Mutations in a minibinder against VapC

The target is the bacterial ribonuclease VapC.

Target sequence: MYLLDTNVVSELRKPKPHGGVLAWFQGLEDTQLHLSAVTLGEIQAGIEITREQNAAKAEEIEVWLERVAAAYNVLPMDAAAFRTWARFMHRRSDTLYEDAMIAATAKVHGLTVVTRNVADFKAFGVPLLNPFKT

Starting binder sequence: RRLNASEGLILMNFLDLGDPDSDAAYELLGGFSEEEVLRAFLEVYRYFQPGLSEAEVARRAREAARRYLAERARRQ

This is the structural model for those sequences.
């Protein structure tokens, strides 16, 4: 049971996605794959920045995001997740807010965080998988 | 063979980009018969564009399959 980070999902949008990432996805069922609502918010924030520079490109990414939200099991943050997030964030930089929210969601739901950036999640003590390493 | 949602996203990206250098769709469907390719694109259009009529789904899926198969043949 997996919780996908933004960088793993975004890889599927590339013309030539990493072969290890493709192979990893092909072996899985839809019921195994989850997204945090935080990840959708992060992508939307990037869409708004893009919209300032290229409205057509922003719309293209937004259509893709709607497909992503339909494709995977999207998990909201509930009270248990926010309490876990607060425990993770104790005396940590606010630059970790979103990563800690993703990690807290994974902890509460018993999920493995799937990410290219394992170092960003190491401190939170949740299971990690990097499909970019074959 | 039934595609999972991740595989469906890959095919929708192929449809949007039209990029002949995209390897993912060709790796994913490389062993599929012509009818299986058509069926895959029908499923993708039905799932990700549910506002389309069945006639429009069929038309778009046939064109997508035709384009895919022509490029797959060129790559072989």
């Amino acid at each position: 049971m997996y919780l996908l980070d933004t960088n793993v999902v975004s890889e599927l949008r590339k013309p030539k996605p990493h072969g290890g990432v493709l192979a990893w996805f092909q072996g899985l069922e839809d019921t195994q794959l989850h997204l945090s609502a935080v990840t959708l918010g992060e992508i939307q924030a990037g869409i708004e920045i893009t919209r300032e520079q290229n409205a057509a490109k922003a719309e293209e990414i937004e259509v893709w995001l709607e497909r992503v939200a339909a494709a995977y099991n999207v998990l909201p943050m509930d009270a248990a997740a926010f309490r876990t997030w607060a425990r993770f964030m104790h005396r940590r930089s606010d630059t970790l807010y979103e990563d800690a929210m993703i990690a807290a969601t994974a902890k509460v739901h018993g999920l493995t965080v799937v990410t290219r950036n394992v170092a960003d999640f190491k401190a939170f003590g949740v299971p990690l998988l990097n499909p970019f390493k074959t | 063979r039934r595609l999972n949602a991740s595989e469906g996203l890959i095919l929708m990206n192929f449809l949007d980009l039209g990029d002949p250098d995209s390897d993912a769709a060709y790796e994913l469907l490389g062993g599929f018969s012509e009818e299986e390719v058509l069926r895959a694109f029908l499923e993708v259009y039905r799932y990700f564009q549910p506002g389309l009529s069945e006639a429009e789904v069929a038309r778009r899926a046939r064109e997508a399959a035709r384009r895919y198969l022509a490029e797959r043949a060129r790559r072989q």

All structures and outcomes here are computed from models of the binding interface, not measured.

1. What do L9F and F48D do to the starting binder? Result: The design is predicted to bind more weakly, so the start remains the incumbent. Binder L9, in helix 1, lies against target R67, V68, A71 and Y72, and binder F48, in helix 3, also meets R67. The mutant cannot be placed reliably. Crowding at position 9 or loss of the ring at 48 could be responsible.

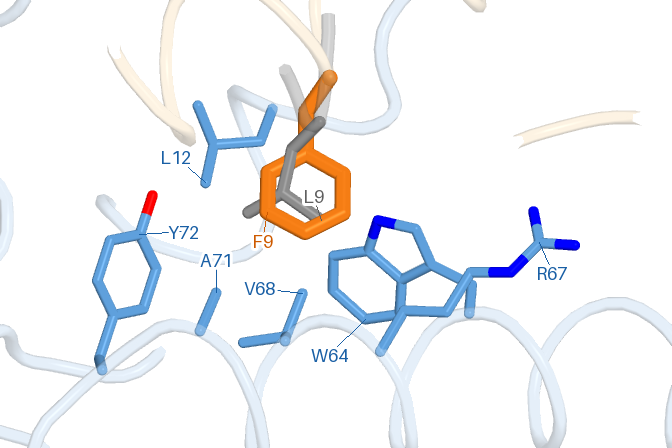
L9F beside target R67, V68, A71 and Y72, with the old side chain gray, the new one orange and target residues blue. The close-ups each come from a single predicted structure, whose polar contacts are dashed; the text counts only contacts that most of the models share.

2. How does S6Q fare together with F48K? Result: Predicted binding is weaker. Binder S6, in helix 1, touches target F25 and hydrogen-bonds to target Y72. Glutamine may be too long there, and lysine at 48 may repel target R67, but the mutant's position is uncertain and neither effect is isolated.

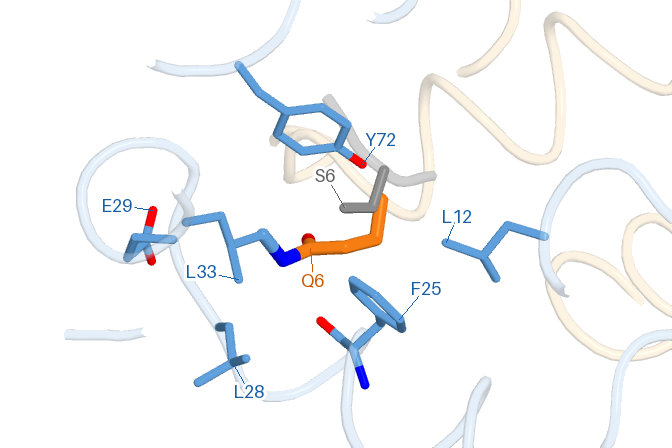
S6Q with target L12, F25, L28 and Y72.

3. What follows from E7N in helix 1? Result: This design is expected to bind more weakly. Binder E7 only grazes target Q26, and the mutant has no dependable placement, so contacts do not explain the loss. Asparagine's poorer fit to helices may contribute.

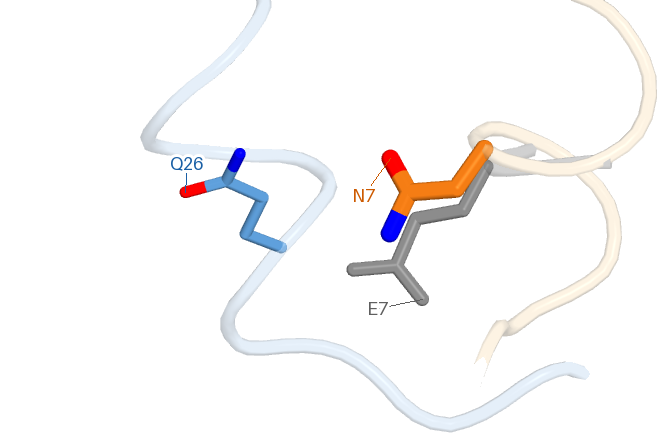
E7N beside target Q26.

4. What about L17I in helix 1 with L28V in helix 2? Result: Predicted binding is about the same, and the incumbent stays. Binder position 17 trades a faint touch on target P15 for faint ones on R13 and E60, while valine loosens position 28's contact with target Q26. Binder E7 gains a hydrogen bond to that glutamine, and target L22 meets binder E27 instead of I10 and A24. These shifts may cancel out.

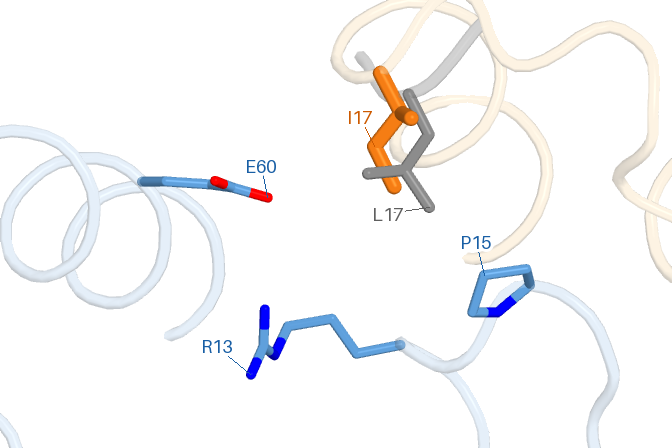
L17I with target R13, P15 and E60.

5. How do the neighboring mutations A5I and S6D behave? Result: The pair is predicted to bind more weakly. Binder A5 rests against target A71, and its backbone hydrogen-bonds to target D30. The new contacts are uncertain, but isoleucine may crowd this spot, or aspartate may bury a charge near target F25 and Y72.

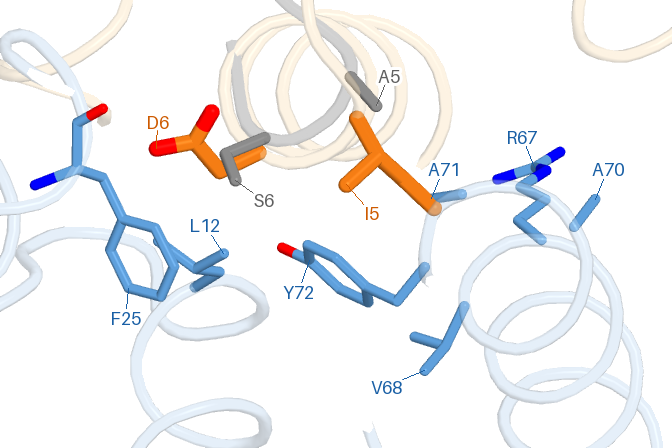
A5I and S6D laid onto the earlier design's pose, with target F25, A71 and Y72.

6. What happens with N4H? Result: Modelled binding weakens. From the loop before helix 1, binder N4 hydrogen-bonds to the backbone of target F25 and L28. The mutant finds no convincing arrangement, perhaps because a histidine ring cannot reproduce the geometry of the small amide.

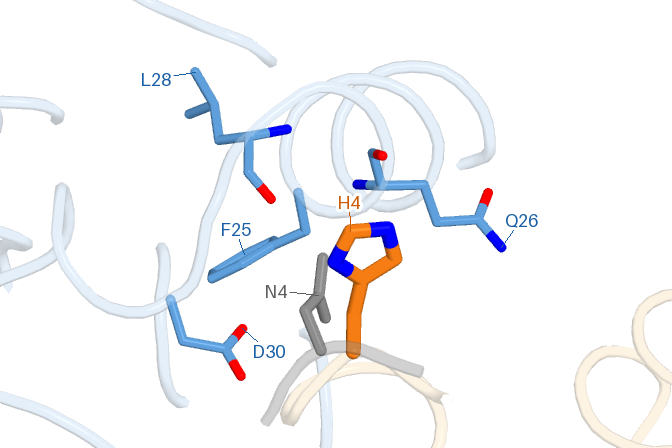
N4H with target F25, Q26, L28 and D30.

7. How does N13K in helix 1 compare? Result: It is predicted to bind more weakly. Binder N13 lies against target R13 and hydrogen-bonds to its backbone. Lysine would bring positive charge near target R13 and K14, which may be why this design cannot be positioned with confidence.

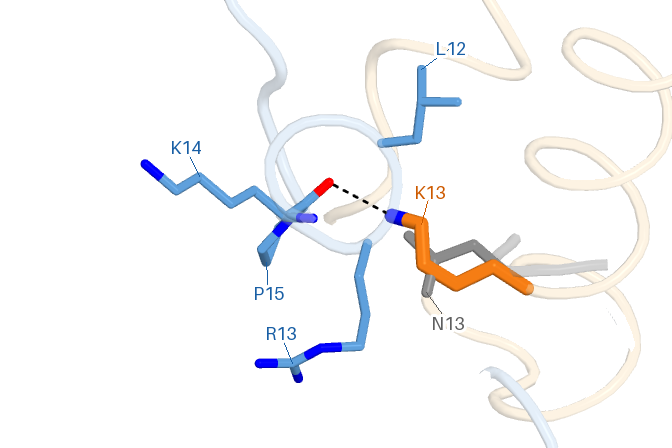
N13K with target L12, R13, K14 and P15.

8. And N13Y at the same position? Result: Predicted binding is essentially unchanged, so the start is kept. Tyrosine gives up the backbone bond but still touches target R13, reaches W64 and hydrogen-bonds to E60. Binder A5 and L17 gain contact with target D30 and E60 respectively, while binder I10 loses target L22. The gains seem only to repay the losses.

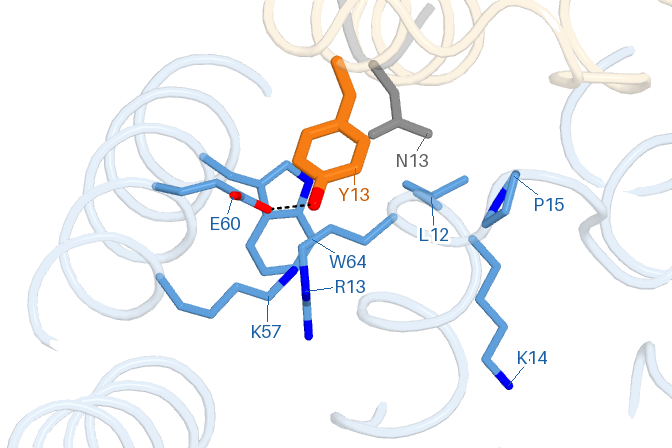
N13Y with target R13, E60 and W64.

9. What does E27Q do in helix 2? Result: The design is predicted to bind more tightly and becomes the incumbent. Binder E27 only brushes target L22, whereas Q27 settles against it and hydrogen-bonds to target Q26 and the backbone of G19. An amide can donate hydrogen bonds as well as accept them, which may suit this patch better than a carboxylate. Elsewhere, binder F14 gains target P15 and P17, and binder A24 loses target L22.

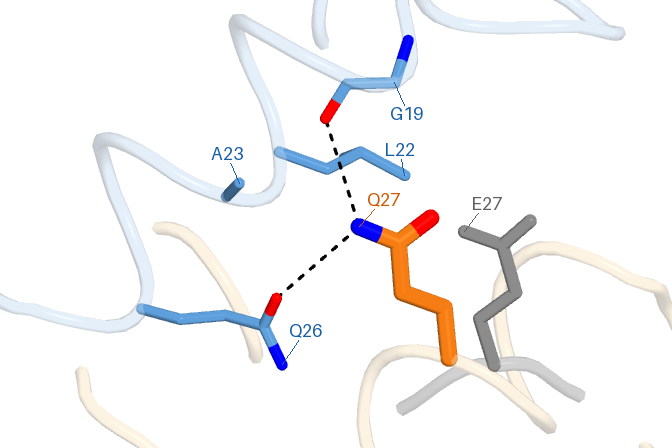
E27Q with target G19, L22, A23 and Q26.

10. With Q27 in place, what comes of I10Q? Result: Predicted binding is far weaker. Binder I10, in helix 1, sits against target L12 and L22, and the mutant has no reliable binding mode. A polar amide probably sheds water at a cost that these leucines cannot repay.

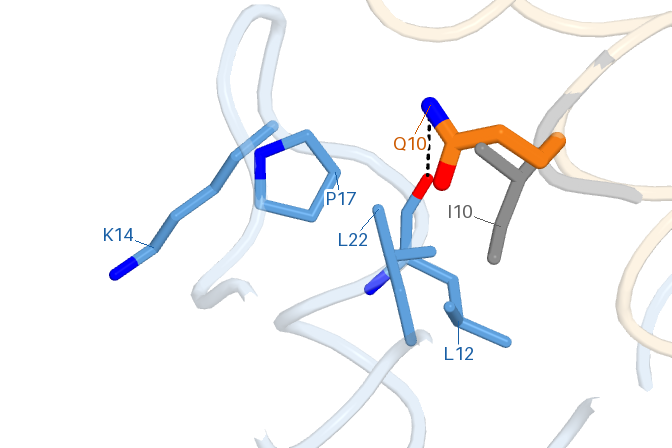
I10Q with target L12, P17 and L22.

11. What if N4I is combined with L9V? Result: The design is expected to bind much more weakly, and its placement is unresolved. Isoleucine's side chain cannot make binder N4's hydrogen bonds to target F25 and L28, while valine may fall short of the surface around target V68 and Y72. Either could account for the drop.

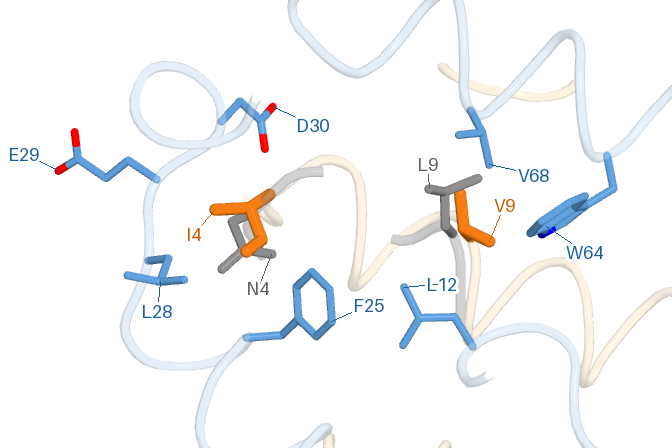
N4I and L9V with target F25, L28, W64 and V68.

12. How does N13Y fare alongside L28Q? Result: Computed binding is far weaker, with no trustworthy new contacts. In the incumbent, binder N13 bonds to target R13 and binder L28 leans on target Q26. The neutral outcome of design 8 casts suspicion on L28Q, but that design lacks Q27, so the cause remains open.

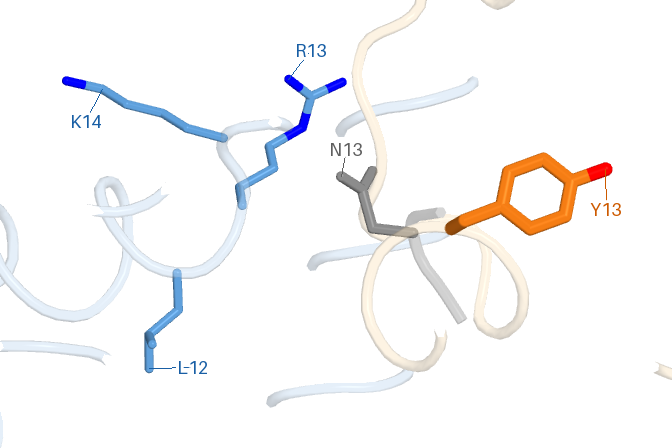
N13Y with target L12, R13 and K14.

13. What is the effect of N4Y? Result: This design is predicted to bind much more weakly and cannot be placed reliably. Like histidine and isoleucine, tyrosine removes the amide that bonds to the backbone of target F25 and L28. The site appears to need asparagine's particular reach and shape.

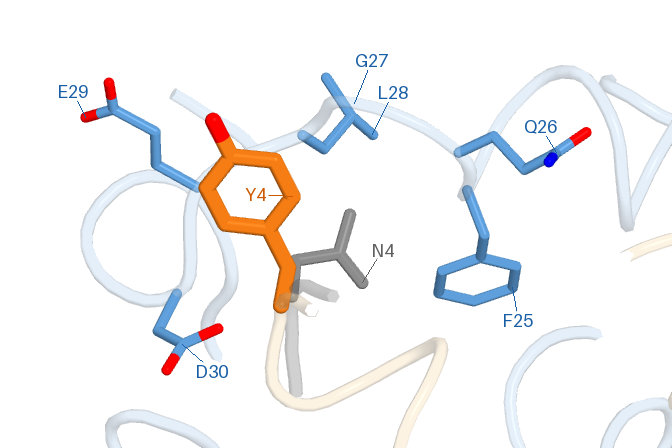
N4Y with target F25, Q26, L28 and D30.

14. Where does E7H lead? Result: Modelled binding weakens sharply. In this incumbent, binder E7 rests against target Q26, while histidine's contacts are uncertain. Both E7N and E7H remove a charged, helix-favoring residue, which may matter more than this modest contact suggests.

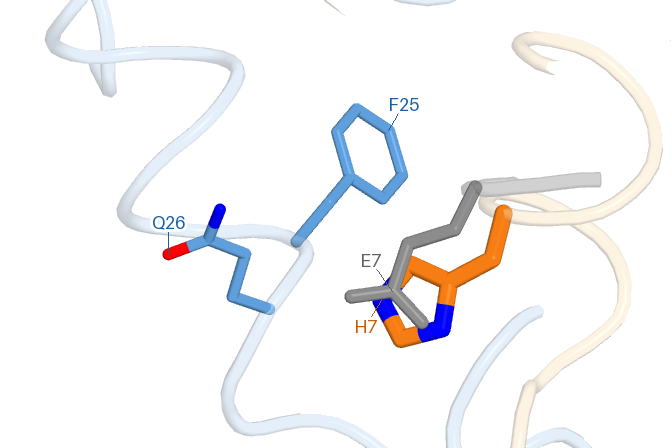
E7H beside target F25 and Q26.

15. What does L9Y do on its own? Result: It is predicted to bind far more weakly. Binder L9 fits against target R67, V68, A71 and Y72, but the tyrosine design has no clear orientation. Along with the paired mutations to phenylalanine and valine, this suggests a site shaped for leucine.

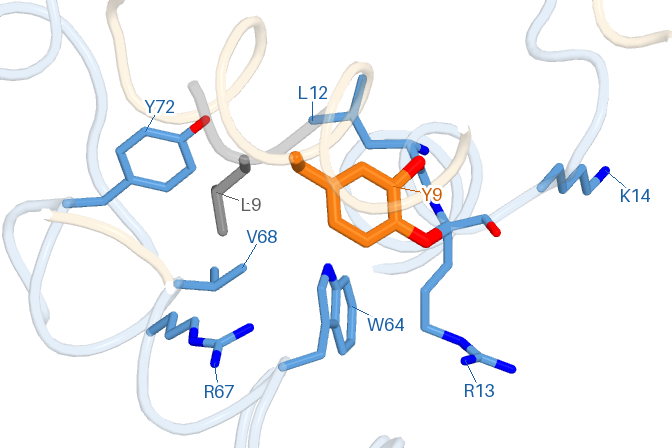
L9Y with target W64, R67, V68 and Y72.

16. How about D16W in helix 1? Result: Expected binding is much weaker. Binder D16 forms a salt bridge with target R67, which tryptophan cannot preserve. The mutant's position is uncertain, so lost charge and added bulk are both plausible causes.

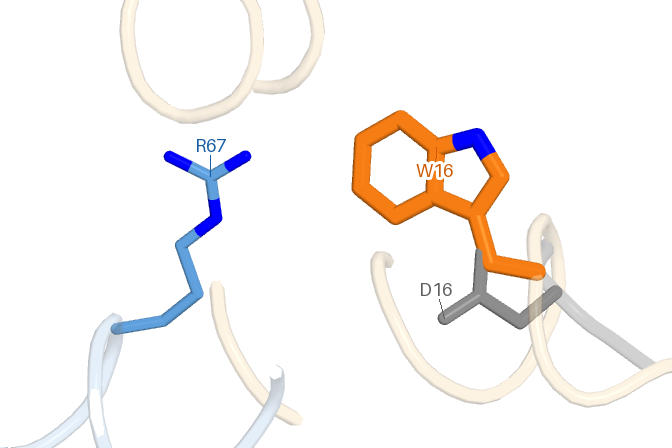
D16W beside target R67.

17. What comes of F14L in helix 1 with Y47R in helix 3? Result: The design is predicted to bind far more tightly and takes over as incumbent. Binder F14 contacts target P15 and P17, whereas L14 only skims P15. Binder R47 loses tyrosine's hydrogen bond to the backbone of target A70 and just grazes A71. These thinner contacts do not explain the gain. The binder may sit better overall, since its L17, A24 and L28 gain target P15, P17 and L22 respectively, although its A5 loses target A71. Neither mutation can be credited alone.

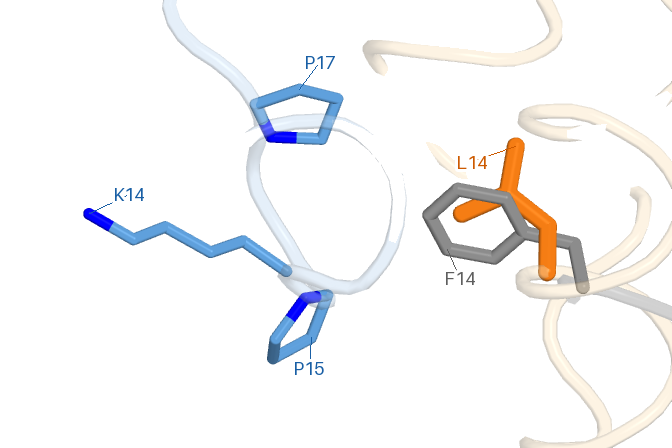
F14L with target K14, P15 and P17.

18. What do I10V and L28I do together? Result: Predicted binding is tighter, and both mutations are kept. Binder V10 retains target L12 and L22 and adds P17, while position 28 gives up target L22 and Q26 and has no lasting contact. Binder R47 now forms a salt bridge with target D30, and binder A5 meets target A71 and Y72. Binder E7, L9 and A24 lose target Q26, A71 and P17 respectively. A small resettling may underlie the gain, but the two mutations are not separated.

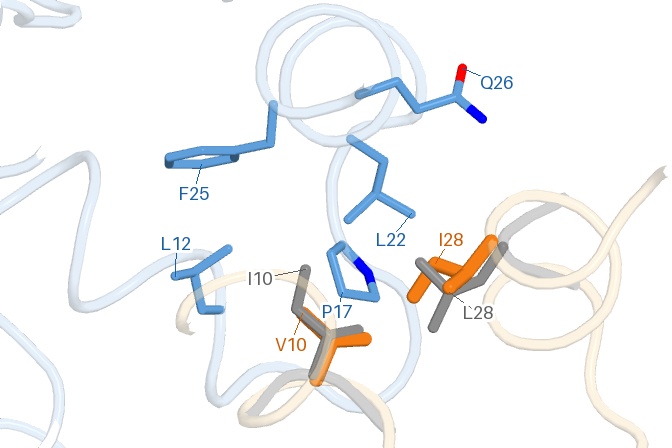
I10V and L28I with target L12, P17, L22 and Q26.

The best design overall is design 18, which carries I10V, F14L, E27Q, L28I and Y47R and is predicted to bind far more tightly than the start.

Final binder sequence: RRLNASEGLVLMNLLDLGDPDSDAAYQILGGFSEEEVLRAFLEVYRRFQPGLSEAEVARRAREAARRYLAERARRQ

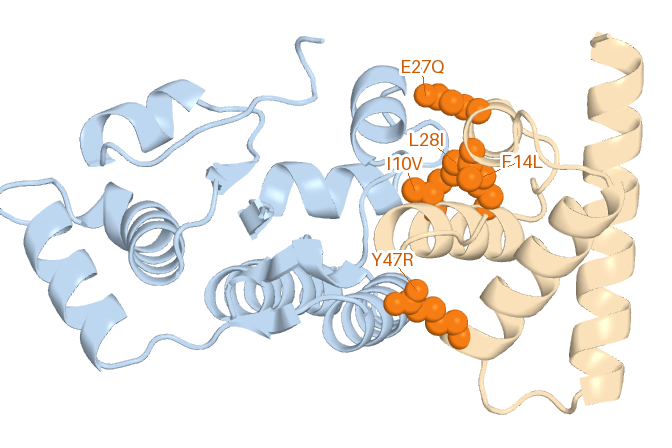
The final complex, with the target pale blue, the binder pale orange and side chains that differ from the start as orange spheres.

The predictions favor an interface carried by binder helix 1 and the loop before it. Its center suits aliphatic side chains: leucine at 9 against target R67, V68 and Y72, and valine or isoleucine at 10 against target L12 and L22. Small residues are favored at 5 and 6, near target A71, Y72 and F25. Around them, binder amides bond to the target's backbone: N4 to F25 and L28, N13 to R13, and Q27 to G19. Binder D16 and F48 engage target R67, and binder R47 pairs with target D30. The binder's L14 with R47, and V10 with I28, are supported only as pairs.

The predictions argue against rings at binder positions 4 and 9, a polar residue at 10, lysine at 13, and giving up the acids at 7 and 16. With less certainty, because the mutations come in pairs, they also disfavor bulk or charge at 5 and 6, glutamine at 28 and charge at 48.